Side-chain substitutions in a minibinder directed at 6-carboxy-5,6,7,8-tetrahydropterin synthase

The target was 6-carboxy-5,6,7,8-tetrahydropterin synthase from Chloroflexota, possibly represented here by a single domain. The site comprised an exposed β-strand, the helix beside it and nearby loops. All structures and binding effects described below came from computation rather than measurement.

Target sequence: MRPDGARHTHSFRIQATFVTDEVDDEGMVVGFREVSDLLEREAKRYANAHINDIPPFDVVQPTGENIANVIFRNLAAALAVELPVGPRLIAITLWENPTSYVKVKAE

Starting binder, 79 residues: QRDPDKPILPLDLFPPTNNPENAMLLVATVEYPDGRWLQIIFVIVNGVRREIAFRRVRDEAEAERTVERLFAAFIAANQ

The binder's first strand paired with the target backbone from Phe12 to Thr20. Its sheet faced the target helix around Phe32 to Lys44, while its own helix lay near target Trp95 and Pro98. Each design was made from the best so far, termed the working design, and compared with it.

The first substitution, E68L, replaced a glutamate in the binder helix that rested against target Trp95. The predicted result was poorer binding. The leucine reached both Trp95 and Pro98, but binder Ala72 lost its contact with Pro98. A hydrophobic residue may have been a poor exchange for a carboxylate here, and it was not kept.

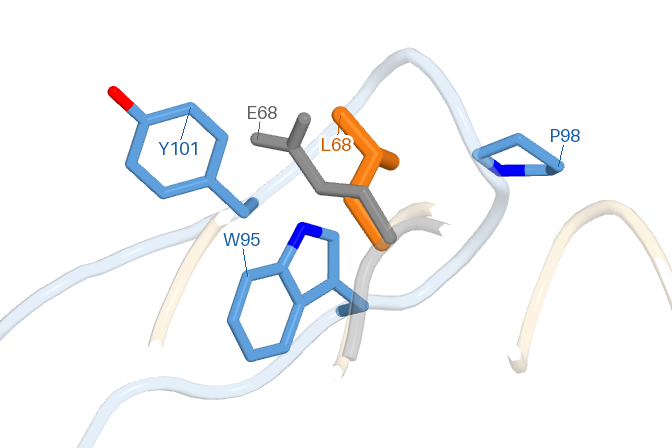
E68L with target Trp95, Pro98 and Tyr101; in the close-ups the old side chain is gray, the new one orange and the target's residues blue. In every panel, a dashed line is a polar contact in that particular model; the discussion ignores those that don't recur across predictions.

A23P/I44F altered an alanine that grazed target Phe12 and Arg13 and an isoleucine lying against target Glu40. With this pair, the binder was predicted to hold the target far less firmly. Phe44 added a contact with target Lys44, but binder Arg49 lost its hydrogen bond to target Ser36. Proline, which has no backbone NH, may have disturbed the start of the pairing strand, although the phenylalanine could also have been responsible.

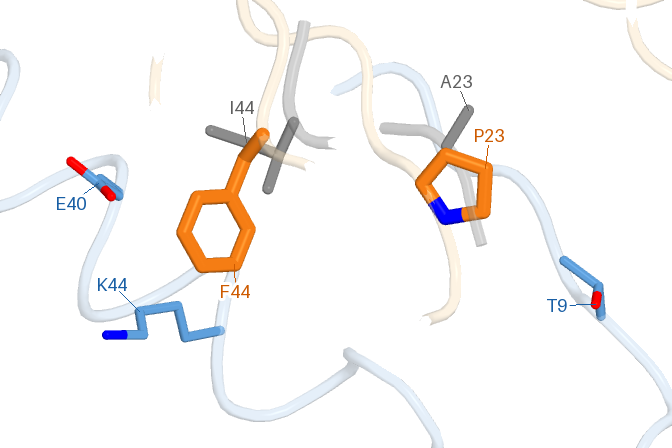
A23P/I44F with target Thr9, Glu40 and Lys44.

F71Y added a hydroxyl to a ring that lay against target Arg13 and the stretch from Trp95 to Pro98. Predicted affinity went up, and this became the working design. The tyrosine retained those contacts and formed a hydrogen bond to the backbone of target Glu96, probably helping by adding a polar anchor without sacrificing aromatic packing. Binder Glu60 and Glu68 also gained hydrogen bonds, to target Thr17 and Trp95 respectively.

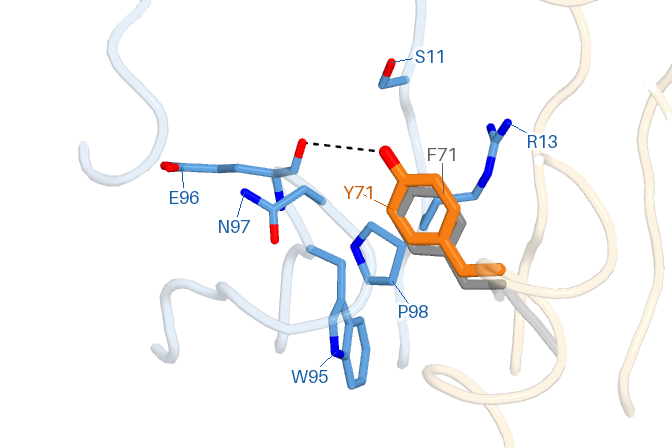
F71Y with target Arg13, Trp95, Glu96, Asn97 and Pro98.

V27I/Y32F involved two residues of the pairing strand, Val27 beside target Gln15 and Tyr32 against target Thr20 and Val23. The combination was strongly detrimental to predicted binding. Ile27 reproduced the contacts of valine, while Phe32 touched target Val23 and Val29 but left Thr20. Such modest local changes did not readily explain so large a decline, though binder Arg49 and Glu60 also lost hydrogen bonds to the target.

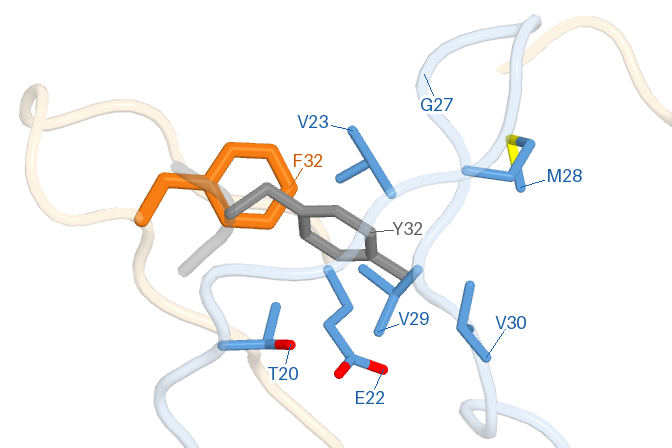
Y32F with target Thr20, Val23, Gly27 and Val29.

In T29K/L38Y, the original threonine was hydrogen-bonded to target Gln15 and the leucine touched target Phe32. This variant was expected to bind less tightly than the working design. Lys29 gave up Gln15 for target Thr17, Tyr38 moved to target Met28 and Val29, and the binder as a whole shifted. The larger ring may have been hard to accommodate near Phe32, but its effect was not isolated.

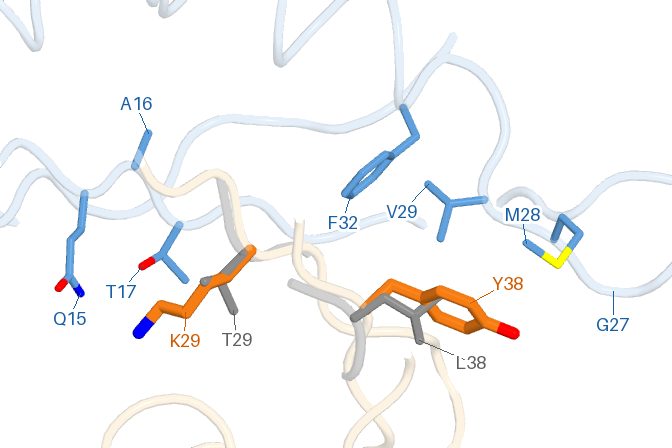
T29K/L38Y with target Gln15, Thr17, Met28, Val29 and Phe32.

L26A/A28S changed a leucine that met target Ile14, Glu40 and Ala43, together with an alanine next to target Ser36. Binding deteriorated in the prediction. Ser28 stayed beside Ser36, but Ala26 reached only target Leu39, and binder Leu25 lost its backbone pairing with target Phe12. Shortening the leucine plausibly left the hydrophobic groove between the target's strand and helix underfilled.

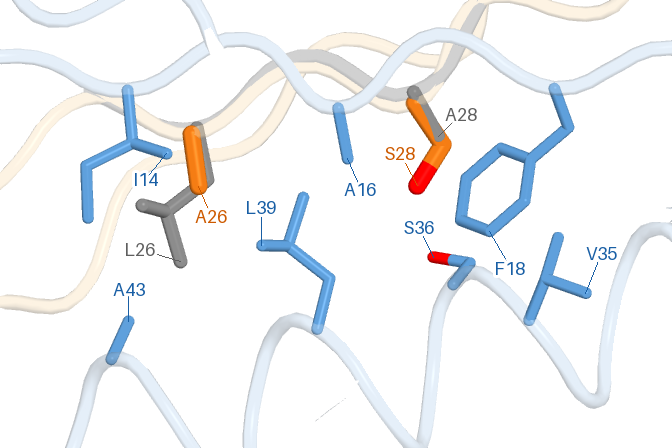
L26A/A28S with target Ile14, Ser36, Leu39 and Ala43.

V27T/A72I replaced the valine beside target Gln15 and the alanine touching target Pro98. Predicted binding was essentially unaffected, and the working design stood. Both new residues kept the same partners, although binder Tyr71 lost its bond to target Glu96. Threonine resembles valine in size and branching, which may explain why the strand accepted it.

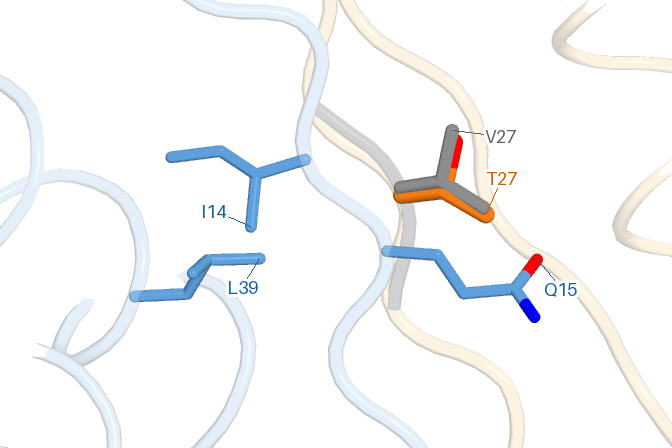
V27T with target Ile14, Gln15 and Leu39.

Y32W/E60A exchanged the tyrosine at target Thr20 and Val23, along with a glutamate that was hydrogen-bonded to target Thr17 and formed a salt bridge with target Lys103. The modelled binder held the target much less firmly. Trp32 touched target Val23 and Val29, whereas Ala60 made no persistent contact. The lost polar interactions, the bulkier ring or both could have accounted for the decline.

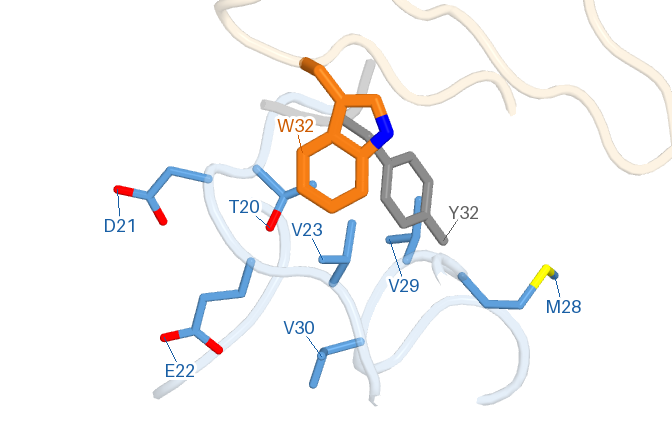
Y32W with target Thr20, Val23, Met28 and Val29.

V27Y alone put an aromatic ring in place of the valine adjoining target Gln15. Predicted affinity fell. The tyrosine preserved the backbone pairing with target Ile14 and Ala16 but found no new partner, while binder Ala23 lost a hydrogen bond to target Arg13 and binder Thr29 fitted less closely against Gln15. The ring may have crowded its neighbours.

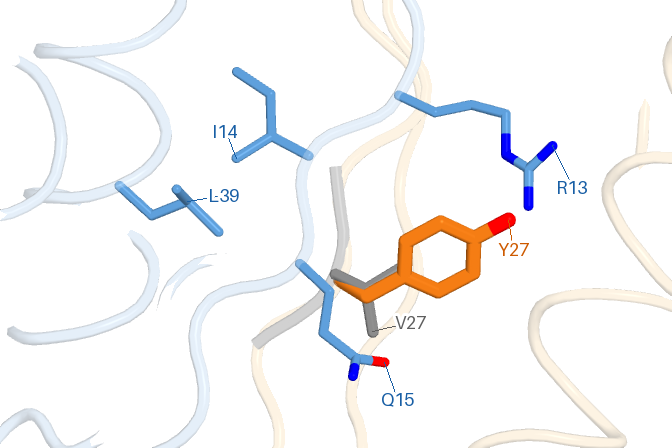
V27Y with target Arg13, Ile14, Gln15 and Leu39.

E21Y/F42M altered a loop glutamate in marginal contact with target His10 and a phenylalanine lying across target Ser36 and Glu40. The pair proved detrimental to computed binding. Tyr21 only brushed target Arg7, and Met42 exchanged Glu40 for target Leu39. Binder Ile44 and Arg49 also lost contacts with the target helix, suggesting that a flexible methionine supported this face less well than the flat ring.

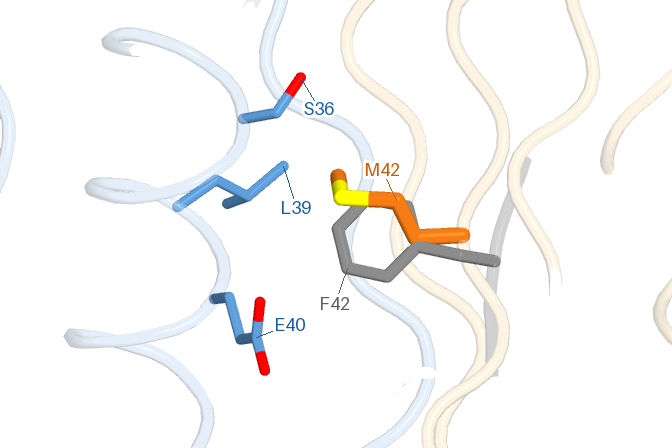
F42M with target Ser36, Leu39 and Glu40.

A28G/G47S removed the methyl group next to target Ser36 and added a side chain to a loop glycine that skimmed target Lys44. This variant was predicted to bind far less tightly than the working design. Both new residues made only slight contacts, and binder Phe54 lost its contact with target Phe32. Glycine may have left a cavity and loosened the strand, or serine may have strained a turn suited to glycine.

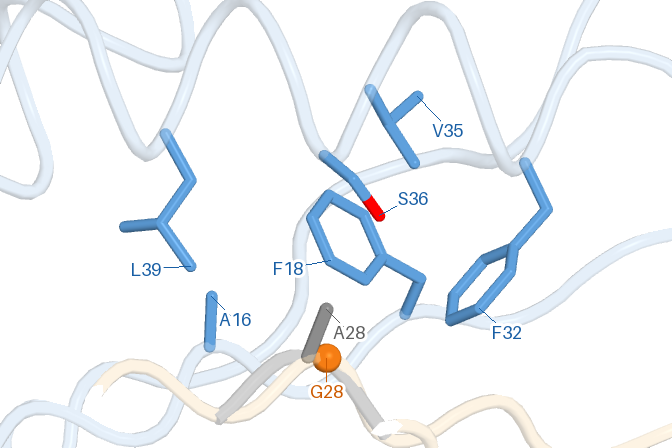
A28G with target Ala16, Phe18, Phe32, Ser36 and Leu39.

E21K/L38V reversed the charge near target His10 and shortened the leucine touching target Phe32. Predicted binding held steady, and neither substitution was retained. Lys21 merely grazed target Ser11, while Val38 still reached Phe32. The loop charge appeared to matter little, and a smaller aliphatic residue seemed sufficient at position 38.

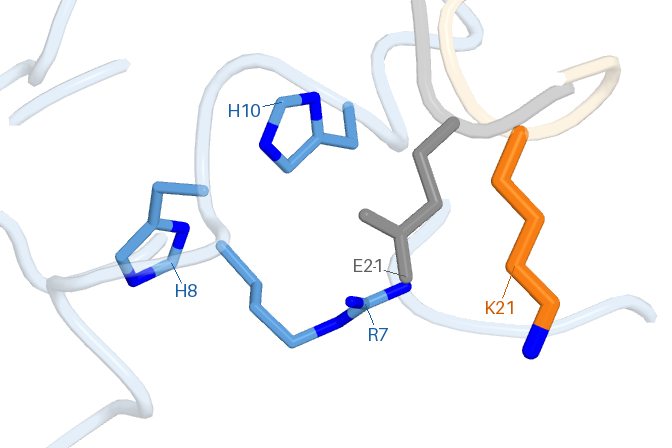
E21K with target Arg7, His8 and His10.

I44K/E60Q replaced the isoleucine against target Glu40 and Lys44 and the glutamate bound to target Thr17 and Lys103. The calculation indicated poorer binding. The new lysine formed a salt bridge with Glu40 but lay close to the target's own Lys44, and Gln60 offered hydrogen bonds to Thr17 and Lys103 without the charge pairing. Repulsion between the lysines or the neutralized glutamate may have outweighed the new bridge.

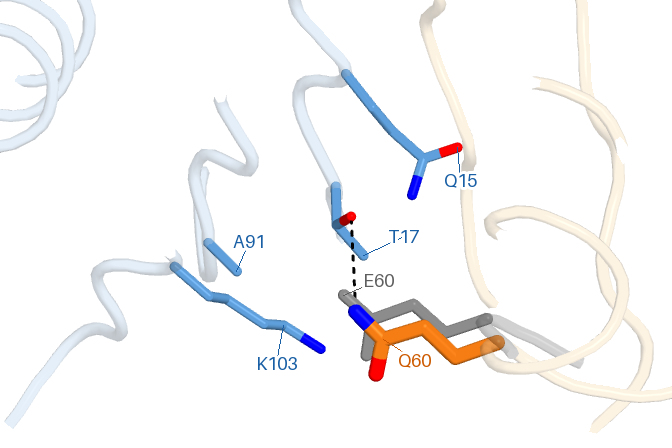
E60Q with target Gln15, Thr17 and Lys103.

E31Y changed a residue that engaged target Phe18 and Thr20 through its backbone. The binder was predicted to hold the target about as firmly as before, so the glutamate stayed. The tyrosine kept the pairing and lay against target Val19, but this added contact apparently brought little net benefit.

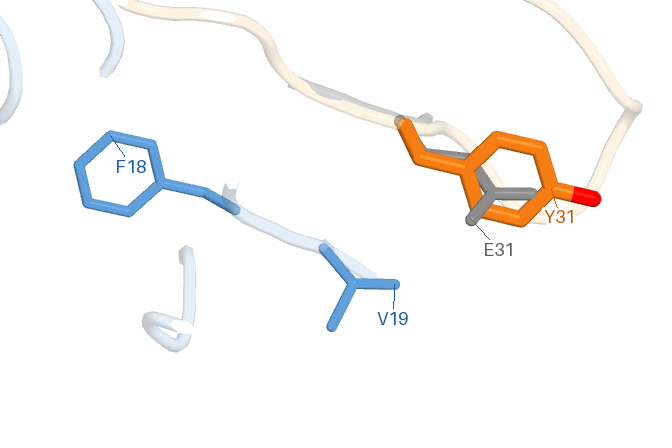
E31Y with target Phe18 and Val19.

E31R/I40L changed the same glutamate together with an isoleucine that touched target Phe32. Predicted affinity rose, and both substitutions entered the working design. Arg31 lay along target Val19 and Leu40 remained on Phe32, while binder Glu60 parted from target Thr17. Since tyrosine had reached Val19 without benefit, the gain more likely reflected the positive charge, near acidic target residues such as Asp21, or a better fit of the leucine.

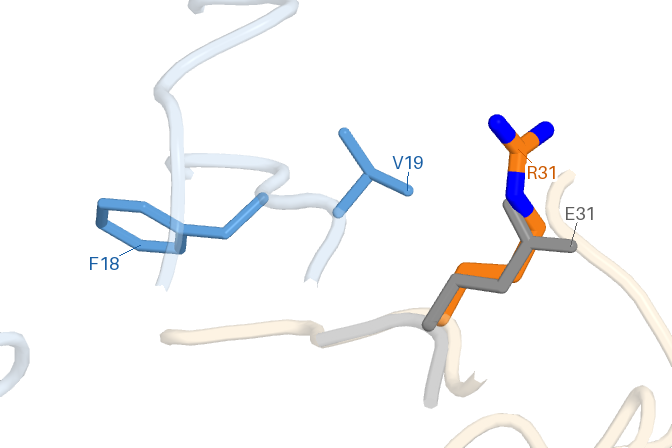
E31R with target Phe18 and Val19.

L26Y/Y32H replaced the leucine among target Ile14, Leu39 and Ala43 and the tyrosine then touching target Thr20, Val23 and Val29. The effect on modelled binding was detrimental. Tyr26 traded Leu39 for target Glu40, and His32 was hydrogen-bonded to the backbone of target Gly27 but kept only Val23 of the former partners. Both may have fitted their largely nonpolar surroundings less well.

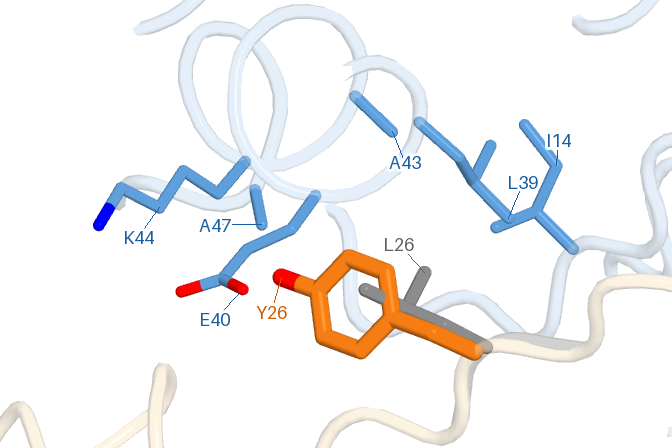
L26Y with target Ile14, Leu39, Glu40 and Ala43.

V67S made a polar residue of the helix valine that rested against target Trp95. The variant was expected to bind less tightly than the working design. The serine formed hydrogen bonds with target Arg13 and Gln15, but the Trp95 contact disappeared, as did the bonds from binder Thr29 and Gln39 to Gln15. The new bonds seemingly displaced existing ones at the cost of hydrophobic contact.

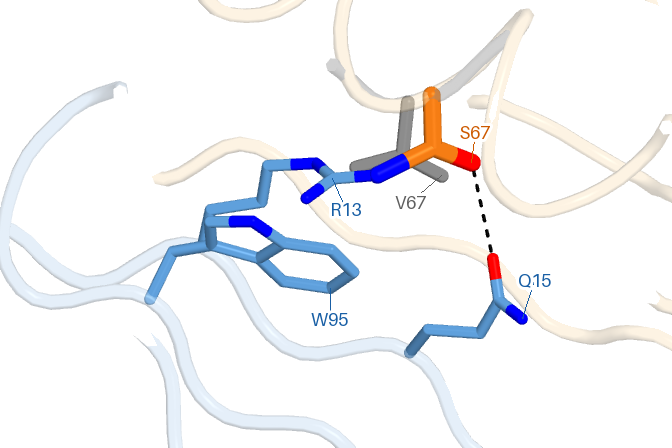
V67S with target Arg13, Gln15 and Trp95.

T29R/A72R introduced arginines in place of the threonine bonded to target Gln15 and the alanine touching target Pro98. Predicted binding improved, and the pair was carried forward. Arg29 kept only the backbone pairing with target Ala16 and Phe18, and Arg72 had no lasting target contact, so their own contacts did not explain the gain. The effect may have been indirect, since binder Glu21, Met24 and Ala28 gained contacts with target Thr9, Phe12 and Ser36 respectively.

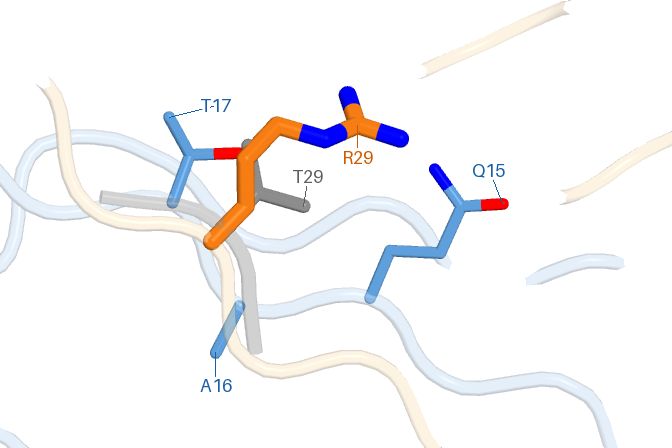
T29R with target Gln15, Ala16 and Thr17.

L25M changed a leucine that paired with the backbone of target Phe12 and Ile14 and lay against target Arg13. The predicted outcome was little change in binding, and leucine was retained. Methionine made the same contacts, suggesting that either nonpolar side chain could serve here.

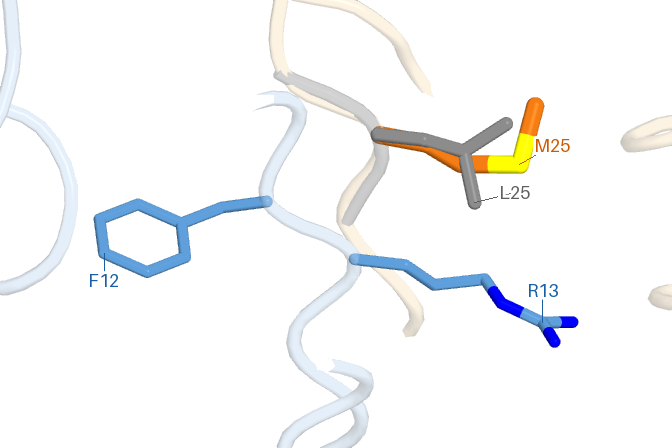
L25M with target Phe12 and Arg13.

The best design overall therefore carried T29R/E31R/I40L/F71Y/A72R. It was predicted to bind far better than the starting binder, with a confidently modelled interface.

Final binder: QRDPDKPILPLDLFPPTNNPENAMLLVARVRYPDGRWLQLIFVIVNGVRREIAFRRVRDEAEAERTVERLYRAFIAANQ

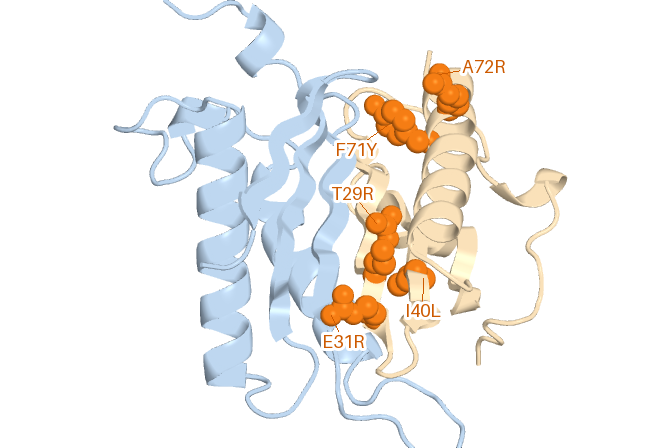
The whole final complex, with the target pale blue, the binder pale orange and the side chains that differ from the start shown as orange spheres.

Taken together, the predictions favored a binder whose residues 25, 27, 29 and 31 paired through their backbones with the target strand from Phe12 to Thr20. The side chains there had some latitude: leucine or methionine at 25, a small branched residue rather than tyrosine at 27, and arginine at 29 and 31, though each arginine was tested only alongside another substitution. The intervening positions appeared more demanding. Designs fared best with Leu26 in the groove by target Ile14 and Ala43, Ala28 beside target Ser36 and Tyr32 against target Val23 and Val29, again on evidence from paired substitutions.

Against the target helix, the predictions favored nonpolar side chains, with binder Val30, Leu38, Leu40 and Phe54 around target Phe32, and binder Phe42 and Ile44 along target Glu40. Binder Arg49 supplied salt bridges to target Asp37 and Glu40. The binder helix was best served by valine at 67, glutamate at 68 and tyrosine at 71, all of which met target Arg13 in the final model. Changes to avoid, on this computed evidence, were proline or glycine in the pairing strand, larger rings at 27, 38 or 44, removal of the charge at 60, and new polar contacts obtained at the expense of hydrophobic packing.